# Minibinder design against DNA protection during starvation protein

The target was the bacterial DNA protection during starvation protein.

Target sequence: MIAKSGMRATKNHVAAESREKLVAMQNGLLAALTDLHSQLKQAHWNLRGPGFIALHEMFDEAAGEVTGYIDDVAERIGQLGGLASGTVRDAAAATPLAAYPEGLTEQAMTIEVVSTALAETAKRTRQAIDDADNLGDQVTADLYTEITAGLDKTLWFVESHVG

Starting binder sequence: GEEREYERHHRQLLDFLEERGEGGRRERAQELYDRIAEDGDEEAYVEYRRLMRAYLAENPDDPELRARVRDGLIAAASARLEARERRARRAR

Predicted starting complex, target first:
Amino acid sequence: MIAKSGMRATKNHVAAESREKLVAMQNGLLAALTDLHSQLKQAHWNLRGPGFIALHEMFDEAAGEVTGYIDDVAERIGQLGGLASGTVRDAAAATPLAAYPEGLTEQAMTIEVVSTALAETAKRTRQAIDDADNLGDQVTADLYTEITAGLDKTLWFVESHVG
Amino acid sequence: GEEREYERHHRQLLDFLEERGEGGRRERAQELYDRIAEDGDEEAYVEYRRLMRAYLAENPDDPELRARVRDGLIAAASARLEARERRARRAR
């Protein structure tokens, strides 16, 4: 059913069937990234502990980087003829990330929760590289290569506070 | 400290290329990666991606090759990111 896809005509050379699949996949990733951004900001606001200043600043910088990823993904969806599903309610309905625990302020658990969210998101952006490549869209594959590299670095930074 | 995961993936890609008889590609990939890791060389990064995408195109039905190349591409992107951050920090 064409109406439920919302796809518009475009001169983009990626095959139309592939573009539909890429848009659907990327809207799932957009939800994950939007949720990840909110969890990074939540950690930034509420973390307490001996590593406060380093973690406070690092989570905020990471959230800023994720904002850039969100924009890049949403715009790629548009370039492929799709409609980005980028509202908070869209993310809440579709995010694969575990809920951020209510009342969390303790440093070790904050690191664990944020590391988990980063890892789950990076797992999905890594899979998106393969999916985009299999659909013949190397430009989309390159985008998720860059995003995965950034998320892997952020994960490494966060995990390095444990040990 | 320890070798980063992306650095290990880069080394694994080079070993894979040697095992597959791709010595010329291995040598070229190593040269390009070294330039990326040292200075964040954008021309080397573009060429590295071109080299790896060509290899994928030559071998469209090889899942192991695709996984190794994907990890190598992520490694090059990671190396570039780290090199560019080093340069930005020094410019302050």
């Amino acid at each position: 059913m064409i109406a439920k896809s919302g796809m518009r005509a475009t001169k983009n050379h990626v095959a139309a069937e592939s573009r539909e699949k890429l848009v659907a996949m990327q809207n799932g990733l957009l939800a994950a990234l939007t949720d990840l951004h909110s969890q990074l900001k939540q950690a930034h606001w509420n973390l307490r502990g001996p590593g406060f200043i380093a973690l406070h600043e690092m989570f905020d910088e990471a959230a800023g980087e994720v904002t850039g990823y969100i924009d890049d993904v949403a715009e790629r969806i548009g370039q492929l003829g799709g409609l980005a599903s980028g509202t908070v309610r869209d993310a809440a309905a579709a995010t694969p990330l575990a809920a951020y625990p209510e009342g969390l302020t303790e440093q070790a658990m904050t690191i664990e929760v944020v590391s988990t969210a980063l890892a789950e998101t990076a797992k999905r952006t890594r899979q998106a590289i393969d999916d985009a490549d299999n659909l013949g869209d190397q430009v989309t594959a390159d985008l998720y290569t860059e995003i995965t590299a950034g998320l892997d670095k952020t994960l490494w930074f966060v995990e390095s506070h444990v040990g | 400290g320890e070798e980063r995961e992306y650095e290990r993936h880069h080394r694994q890609l080079l070993d894979f290329l040697e095992e597959r008889g791709e010595g010329g590609r291995r040598e070229r990939a190593q040269e390009l990666y070294d330039r990326i890791a040292e200075d964040g060389d954008e021309e080397a990064y573009v060429e590295y991606r071109r080299l790896m995408r060509a290899y994928l195109a030559e071998n469209p039905d090889d899942p192991e090759l695709r996984a190794r190349v994907r990890d190598g591409l992520i490694a090059a992107a990671s190396a570039r990111l780290e090199a560019r951050e080093r340069r930005a920090r020094r410019a302050r």

Nothing was measured in the lab: every structure and outcome here is a computed prediction.

## Helix 4 and the target's Lys153

Round 1 combined G40D, D71E and L81R. Judged against the starting design, the variant's predicted hold on the target was firmer, and it became the template. The binder's loop position 40 made no steady contact as either residue. On helix 4, Glu71 kept the salt bridge to the target's Arg126 and also lay against that side chain. Arg81 touched the target's Lys153, as leucine had, and reached Gly150 too, while the binder's Glu82 gained a salt bridge to Lys153. No single mutation could be credited.

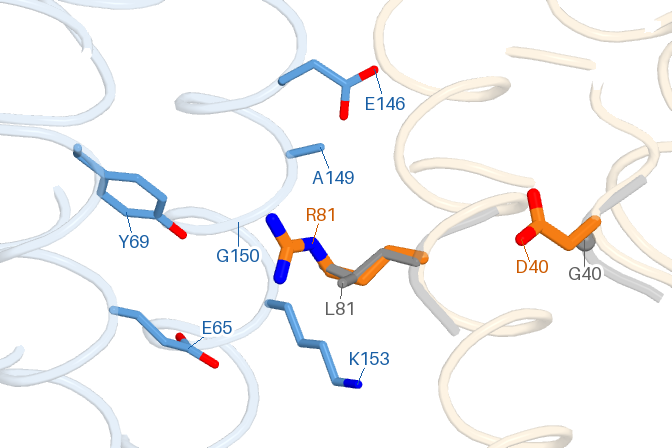
L81R and G40D, with target residues including Glu146, Gly150 and Lys153; old side chains are gray, new ones orange and the target's residues blue. Throughout, dashed lines are the polar contacts of just the one model drawn; the discussion ignores those that don't recur across predictions.

Round 2 tried R81K, and the variant lost predicted affinity. Lysine kept the positive charge and the contacts with the target's Gly150 and Lys153, though the binder's Glu71 no longer lay against Arg126. The contacts explained little, but charge alone seemed insufficient at position 81.

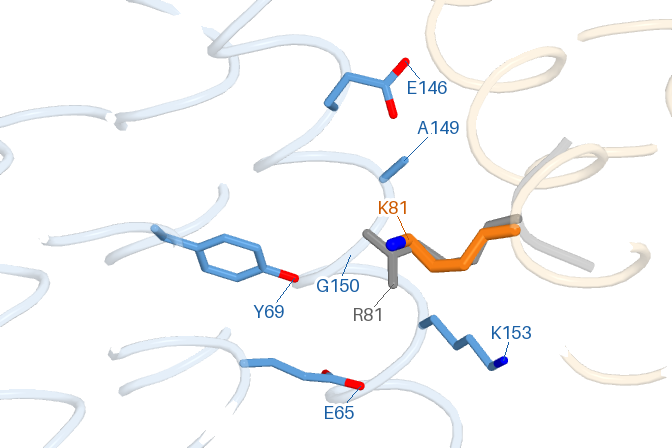
R81K near the target's Glu146, Ala149, Gly150 and Lys153.

Round 3 made E82K, for which the modelled interface bound far worse. The binder's Glu82 had rested against the target's Lys153 and formed a salt bridge with it; with lysine there, the binder could not be placed reliably. Turning an attractive pair into two neighbouring positive charges was the likely cause.

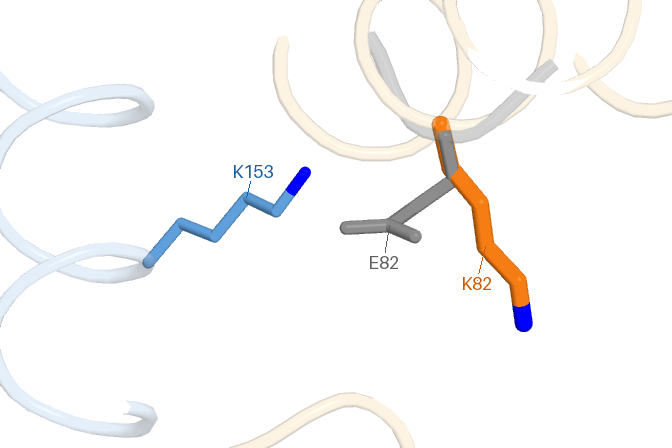
E82K beside the target's Lys153.

Round 4 combined R4L, F16Y and S78E. Binding was expected to fall far below the template's, and no dependable pose emerged. In the template, the binder's loop residue Arg4 leaned on the target's Trp156, Phe16 in helix 1 had no lasting target contact, and Ser78 in helix 4 grazed Ala149. Glutamate may have been too large for that last spot, but this round could not separate the mutations.

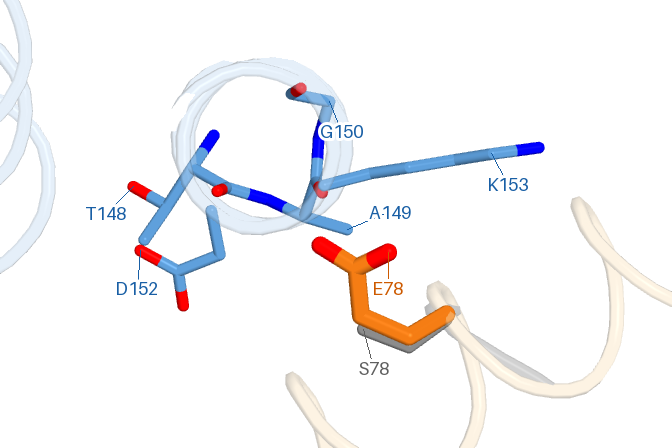
S78E laid onto the template's pose, near the target's Ala149, Asp152 and Lys153.

## The Ile129 patch and the N-terminal loop

Round 5 introduced R70I. Its predicted hold on the target was firmer than the template's, and it became the new template. Arg70, on the binder's helix 4, had formed a salt bridge with the target's Asp130 but also sat close to the like-charged Arg126. Isoleucine kept the packing against Ile129 and Asp130, and the binder's Arg66 took up a salt bridge to Asp130. The gain probably came from removing the repulsion and giving Ile129 a nonpolar neighbour while Asp130 stayed paired.

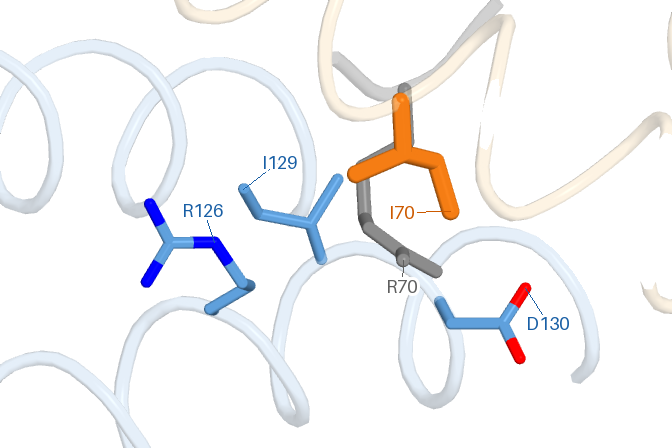
R70I with the target's Arg126, Ile129 and Asp130.

Round 6 combined R53D, I70V and A77G. The variant lost much of its predicted affinity and had no trustworthy bound structure. Arg53, on the binder's helix 3, had touched the target's Gln138 and paired with Asp142; Ile70 had covered Ile129 and Asp130; Ala77 had brushed Thr145, Glu146 and Ala149. Aspartate could repel Asp142, valine offers less nonpolar surface, and glycine tends to destabilise helices, so any of them may have contributed.

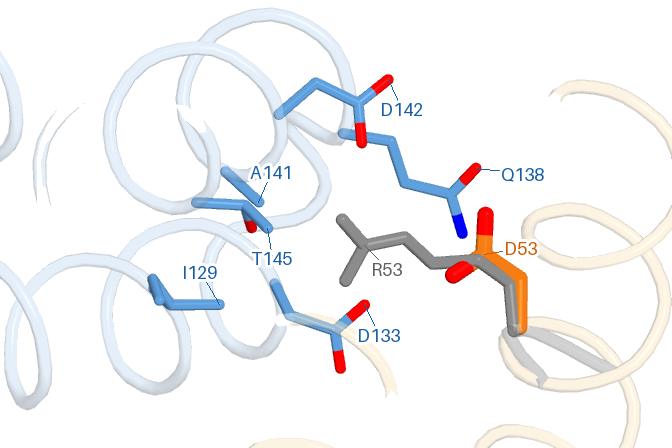
R53D laid onto the template's pose, near the target's Asp133, Gln138 and Asp142.

Round 7 tried R4M, and the modelled interface bound about as well as before. Methionine lay against the target's Trp156 just as arginine had, and the binder's Arg53 added a hydrogen bond to Gln138. The loop's contact with tryptophan apparently needed no positive charge. The template kept Arg4.

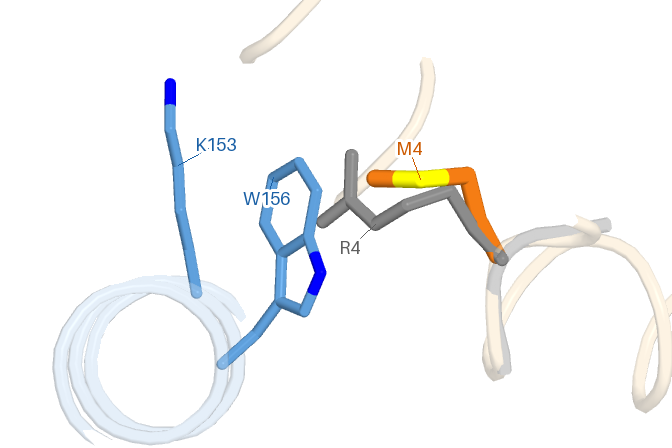
R4M near the target's Lys153 and Trp156.

## Helix 4 opposite the target's Ala149

Round 8 made S78Y, and binding was expected to decrease sharply relative to the template. The binder's serine had only skimmed the target's Ala149, whereas tyrosine pressed against Lys153. The ring probably needed more room than the closely set helices allowed. Crowding would also fit the result of round 4, which included glutamate here.

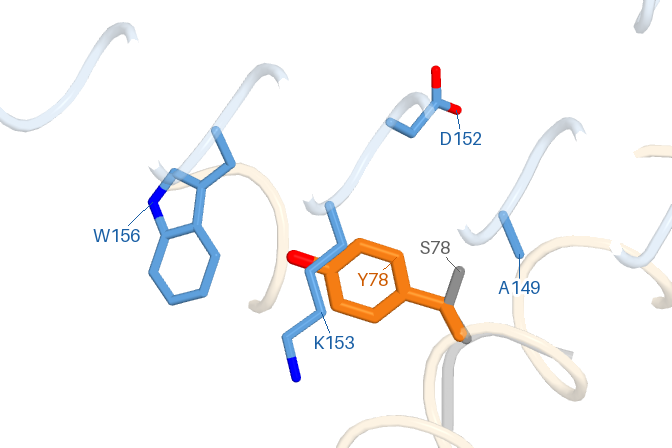
S78Y with the target's Ala149, Asp152, Lys153 and Trp156.

Round 9 tested A77Q, whose predicted hold was looser than the template's. Glutamine made fuller contact than alanine with the target's Thr145, Glu146 and Ala149, but the polar network around it shifted. The binder's Tyr45 moved its hydrogen bond from Glu146 to Asp142, and its Arg49 gained one to the Gln138 backbone. The salt bridges from the binder's Arg53 to Asp142 and from its Arg80 to Glu146 disappeared. The larger side chain seemed to disrupt more than it added.

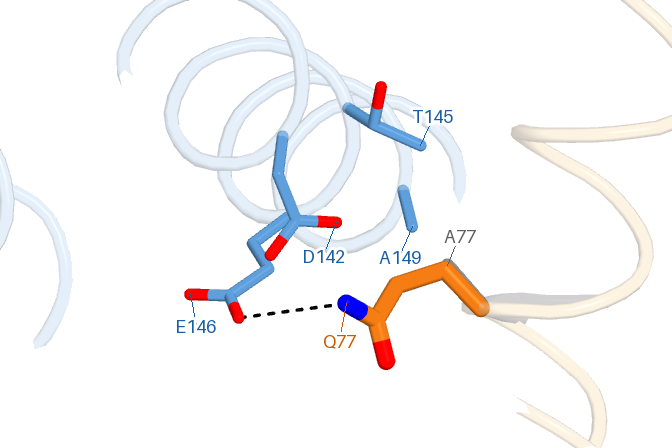
A77Q among the target's Asp142, Thr145, Glu146 and Ala149.

Round 10 tried R81Q, and the variant roughly kept its predicted affinity. The binder's arginine had rested on the target's Gly150; glutamine instead hydrogen-bonded to both the side chain and the backbone of Glu146. The new bonds may have offset the lost packing, and a positive charge did not appear essential. Arg81 stayed in the template.

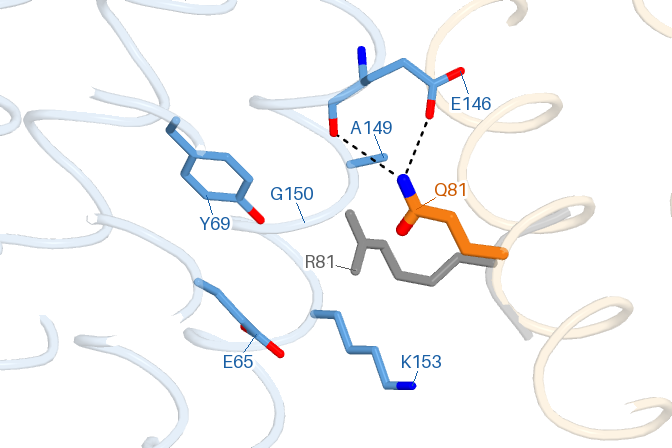
R81Q near the target's Glu146, Ala149 and Gly150.

## Contacts along the target's Arg126, Gly150 and Trp156

Round 11 made E71D, restoring the starting residue. The modelled interface bound better, and this variant became the template. Aspartate kept the salt bridge to the target's Arg126 without lying against it as glutamate had. The binder's Ala67 gained a backbone hydrogen bond to Arg126, and its Ile70 now touched that arginine too. The shorter acid may have let Arg126 settle closer to helix 4. This suggested that the gain in round 1 had come from the other mutations, although position 70 had changed since.

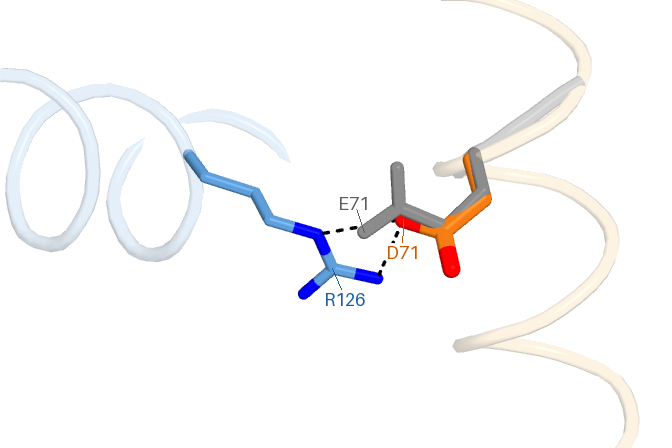
E71D beside the target's Arg126.

Round 12 tested R81Y, and binding was expected to decrease relative to the template. Tyrosine retained the binder's contacts with the target's Ala149 and Gly150 and added hydrogen bonds to the side chain and backbone of Glu146. These contacts did not explain the loss: glutamine had made similar bonds at no apparent cost.

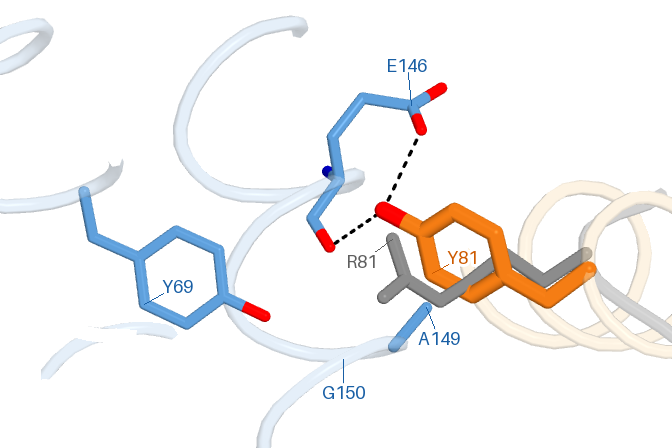
R81Y with the target's Tyr69, Glu146, Ala149 and Gly150.

Round 13 tried R4L alone, and the predicted hold was neither clearly firmer nor looser. Leucine took over the contact with the target's Trp156, while the binder's Arg80 lost its salt bridge to Glu146. The template again kept Arg4. This tolerance pointed to S78E or F16Y as the likelier source of the drop in round 4.

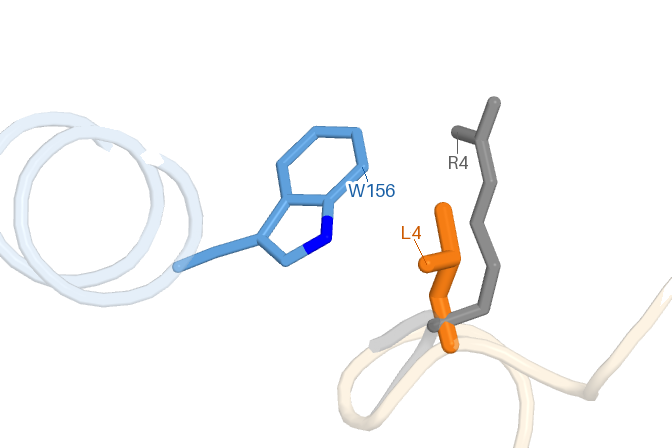
R4L beside the target's Trp156.

Round 14 made I74R. The variant suffered a large loss of predicted affinity, and its position on the target became uncertain. Ile74, on the binder's helix 4, had nestled among the target's Arg126, Ile129, Thr148 and Ala149. Arginine would put a long, charged side chain into this largely nonpolar site, next to another arginine, which probably accounted for the loss.

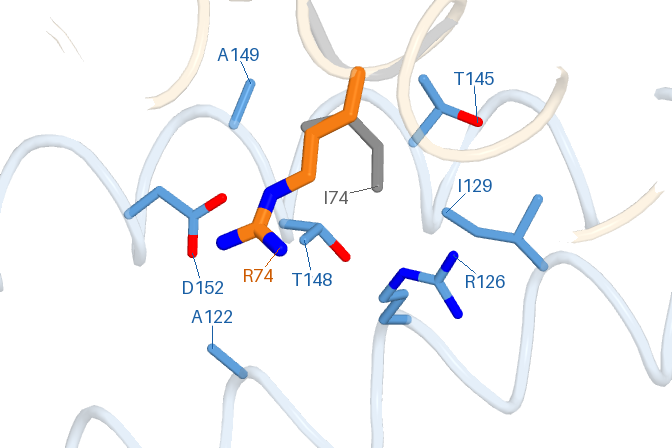
I74R laid onto the template's pose, among the target's Arg126, Ile129, Thr148 and Ala149.

## Around the target's Asp130, Asp133 and Asp142

Round 15 tested R66E, for which the interface was predicted to bind far worse. The binder's Arg66, on helix 4, had formed salt bridges with the target's Asp130 and Asp133 and a hydrogen bond with Asn134. No convincing complex was found with glutamate, which presumably replaced attraction to those aspartates with repulsion.

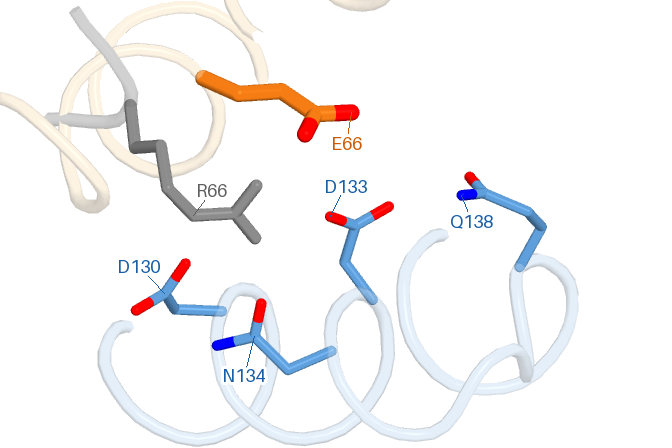
R66E laid onto the template's pose, near the target's Asp130, Asp133 and Asn134.

Round 16 made R53E, and binding was expected to drop steeply relative to the template. Glutamate still touched the target's Gln138, but the salt bridge to Asp142 was gone, as was the contact between the binder's Arg81 and Ala149. An acid facing Asp142 was probably unfavourable, which also fitted round 6, where aspartate occupied this position.

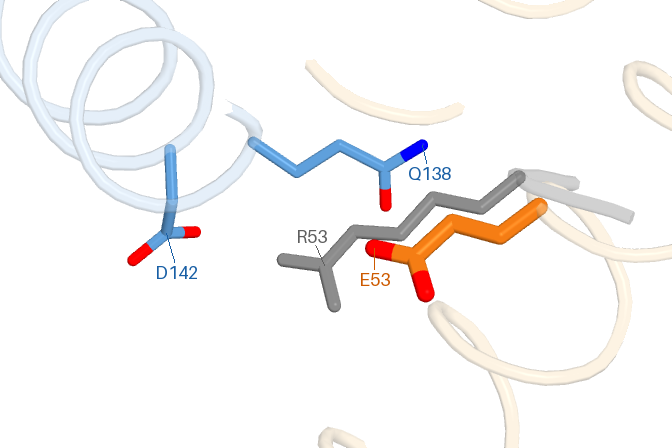
R53E with the target's Gln138 and Asp142.

Round 17 combined I70R, A76L and R81L. Judged against the template, the predicted hold was far looser. The binder's Arg70 regained its salt bridge to the target's Asp130 and still touched Ile129, but lacked isoleucine's contact with Arg126. Position 76 stayed clear of the target, and Leu81 touched Ala149 but not Gly150. The binder also lost the Arg66 salt bridge to Asp130, the Ala67 backbone bond to Arg126 and the Glu82 salt bridge to Lys153. The result agreed with round 5, though it could not be assigned to one mutation.

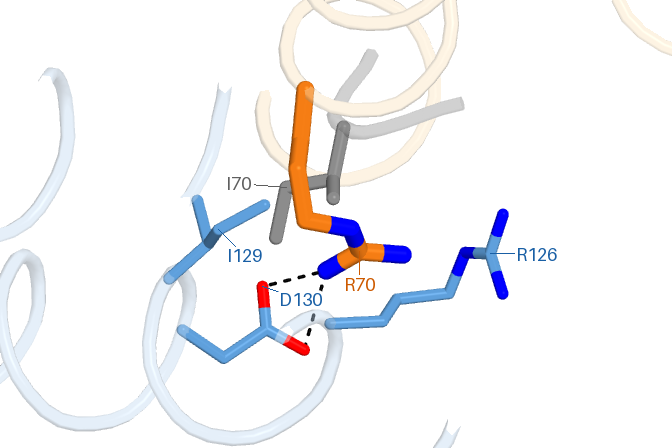
I70R with the target's Arg126, Ile129 and Asp130.

## The whole interface

The best design was the template from round 11, which differed from the start by G40D, R70I and L81R. It was predicted to bind far better than the starting design, and its interface was modelled with confidence.

Final binder sequence: GEEREYERHHRQLLDFLEERGEGGRRERAQELYDRIAEDDDEEAYVEYRRLMRAYLAENPDDPELRARVIDGLIAAASARREARERRARRAR

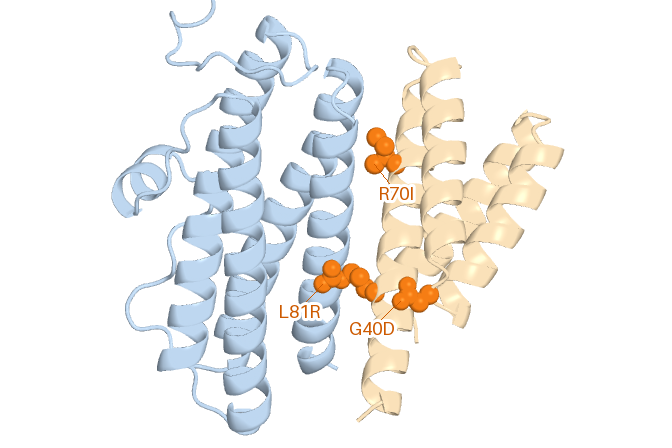
The final complex, with the target pale blue, the binder pale orange and the side chains that differ from the start as orange spheres.

The predictions favoured a nonpolar centre on the binder's helix 4, with Ile70 and Ile74 covering the surface around the target's Ile129. Arginine at either position fared worse. Small residues, Ala77 and Ser78, suited the close approach to the target's Ala149, where larger side chains lowered predicted binding despite making more contact.

Around that centre, the predictions favoured complementary charges. The binder's Arg66 faced the target's Asp130 and Asp133, and its Arg53 faced Asp142. Its Glu82 paired with Lys153, and its Asp71 with Arg126, where aspartate did better than glutamate. Charge reversals at 53, 66 and 82 were the changes most clearly to avoid, along with I74R and S78Y. The binder's Tyr45 and Arg80 met Glu146, Arg49 met Asp142, and Glu85 met Lys153, but none of these was mutated.

At the edges, the predictions favoured arginine or glutamine at binder position 81 over lysine or tyrosine, while position 4 accepted arginine, methionine or leucine against the target's Trp156.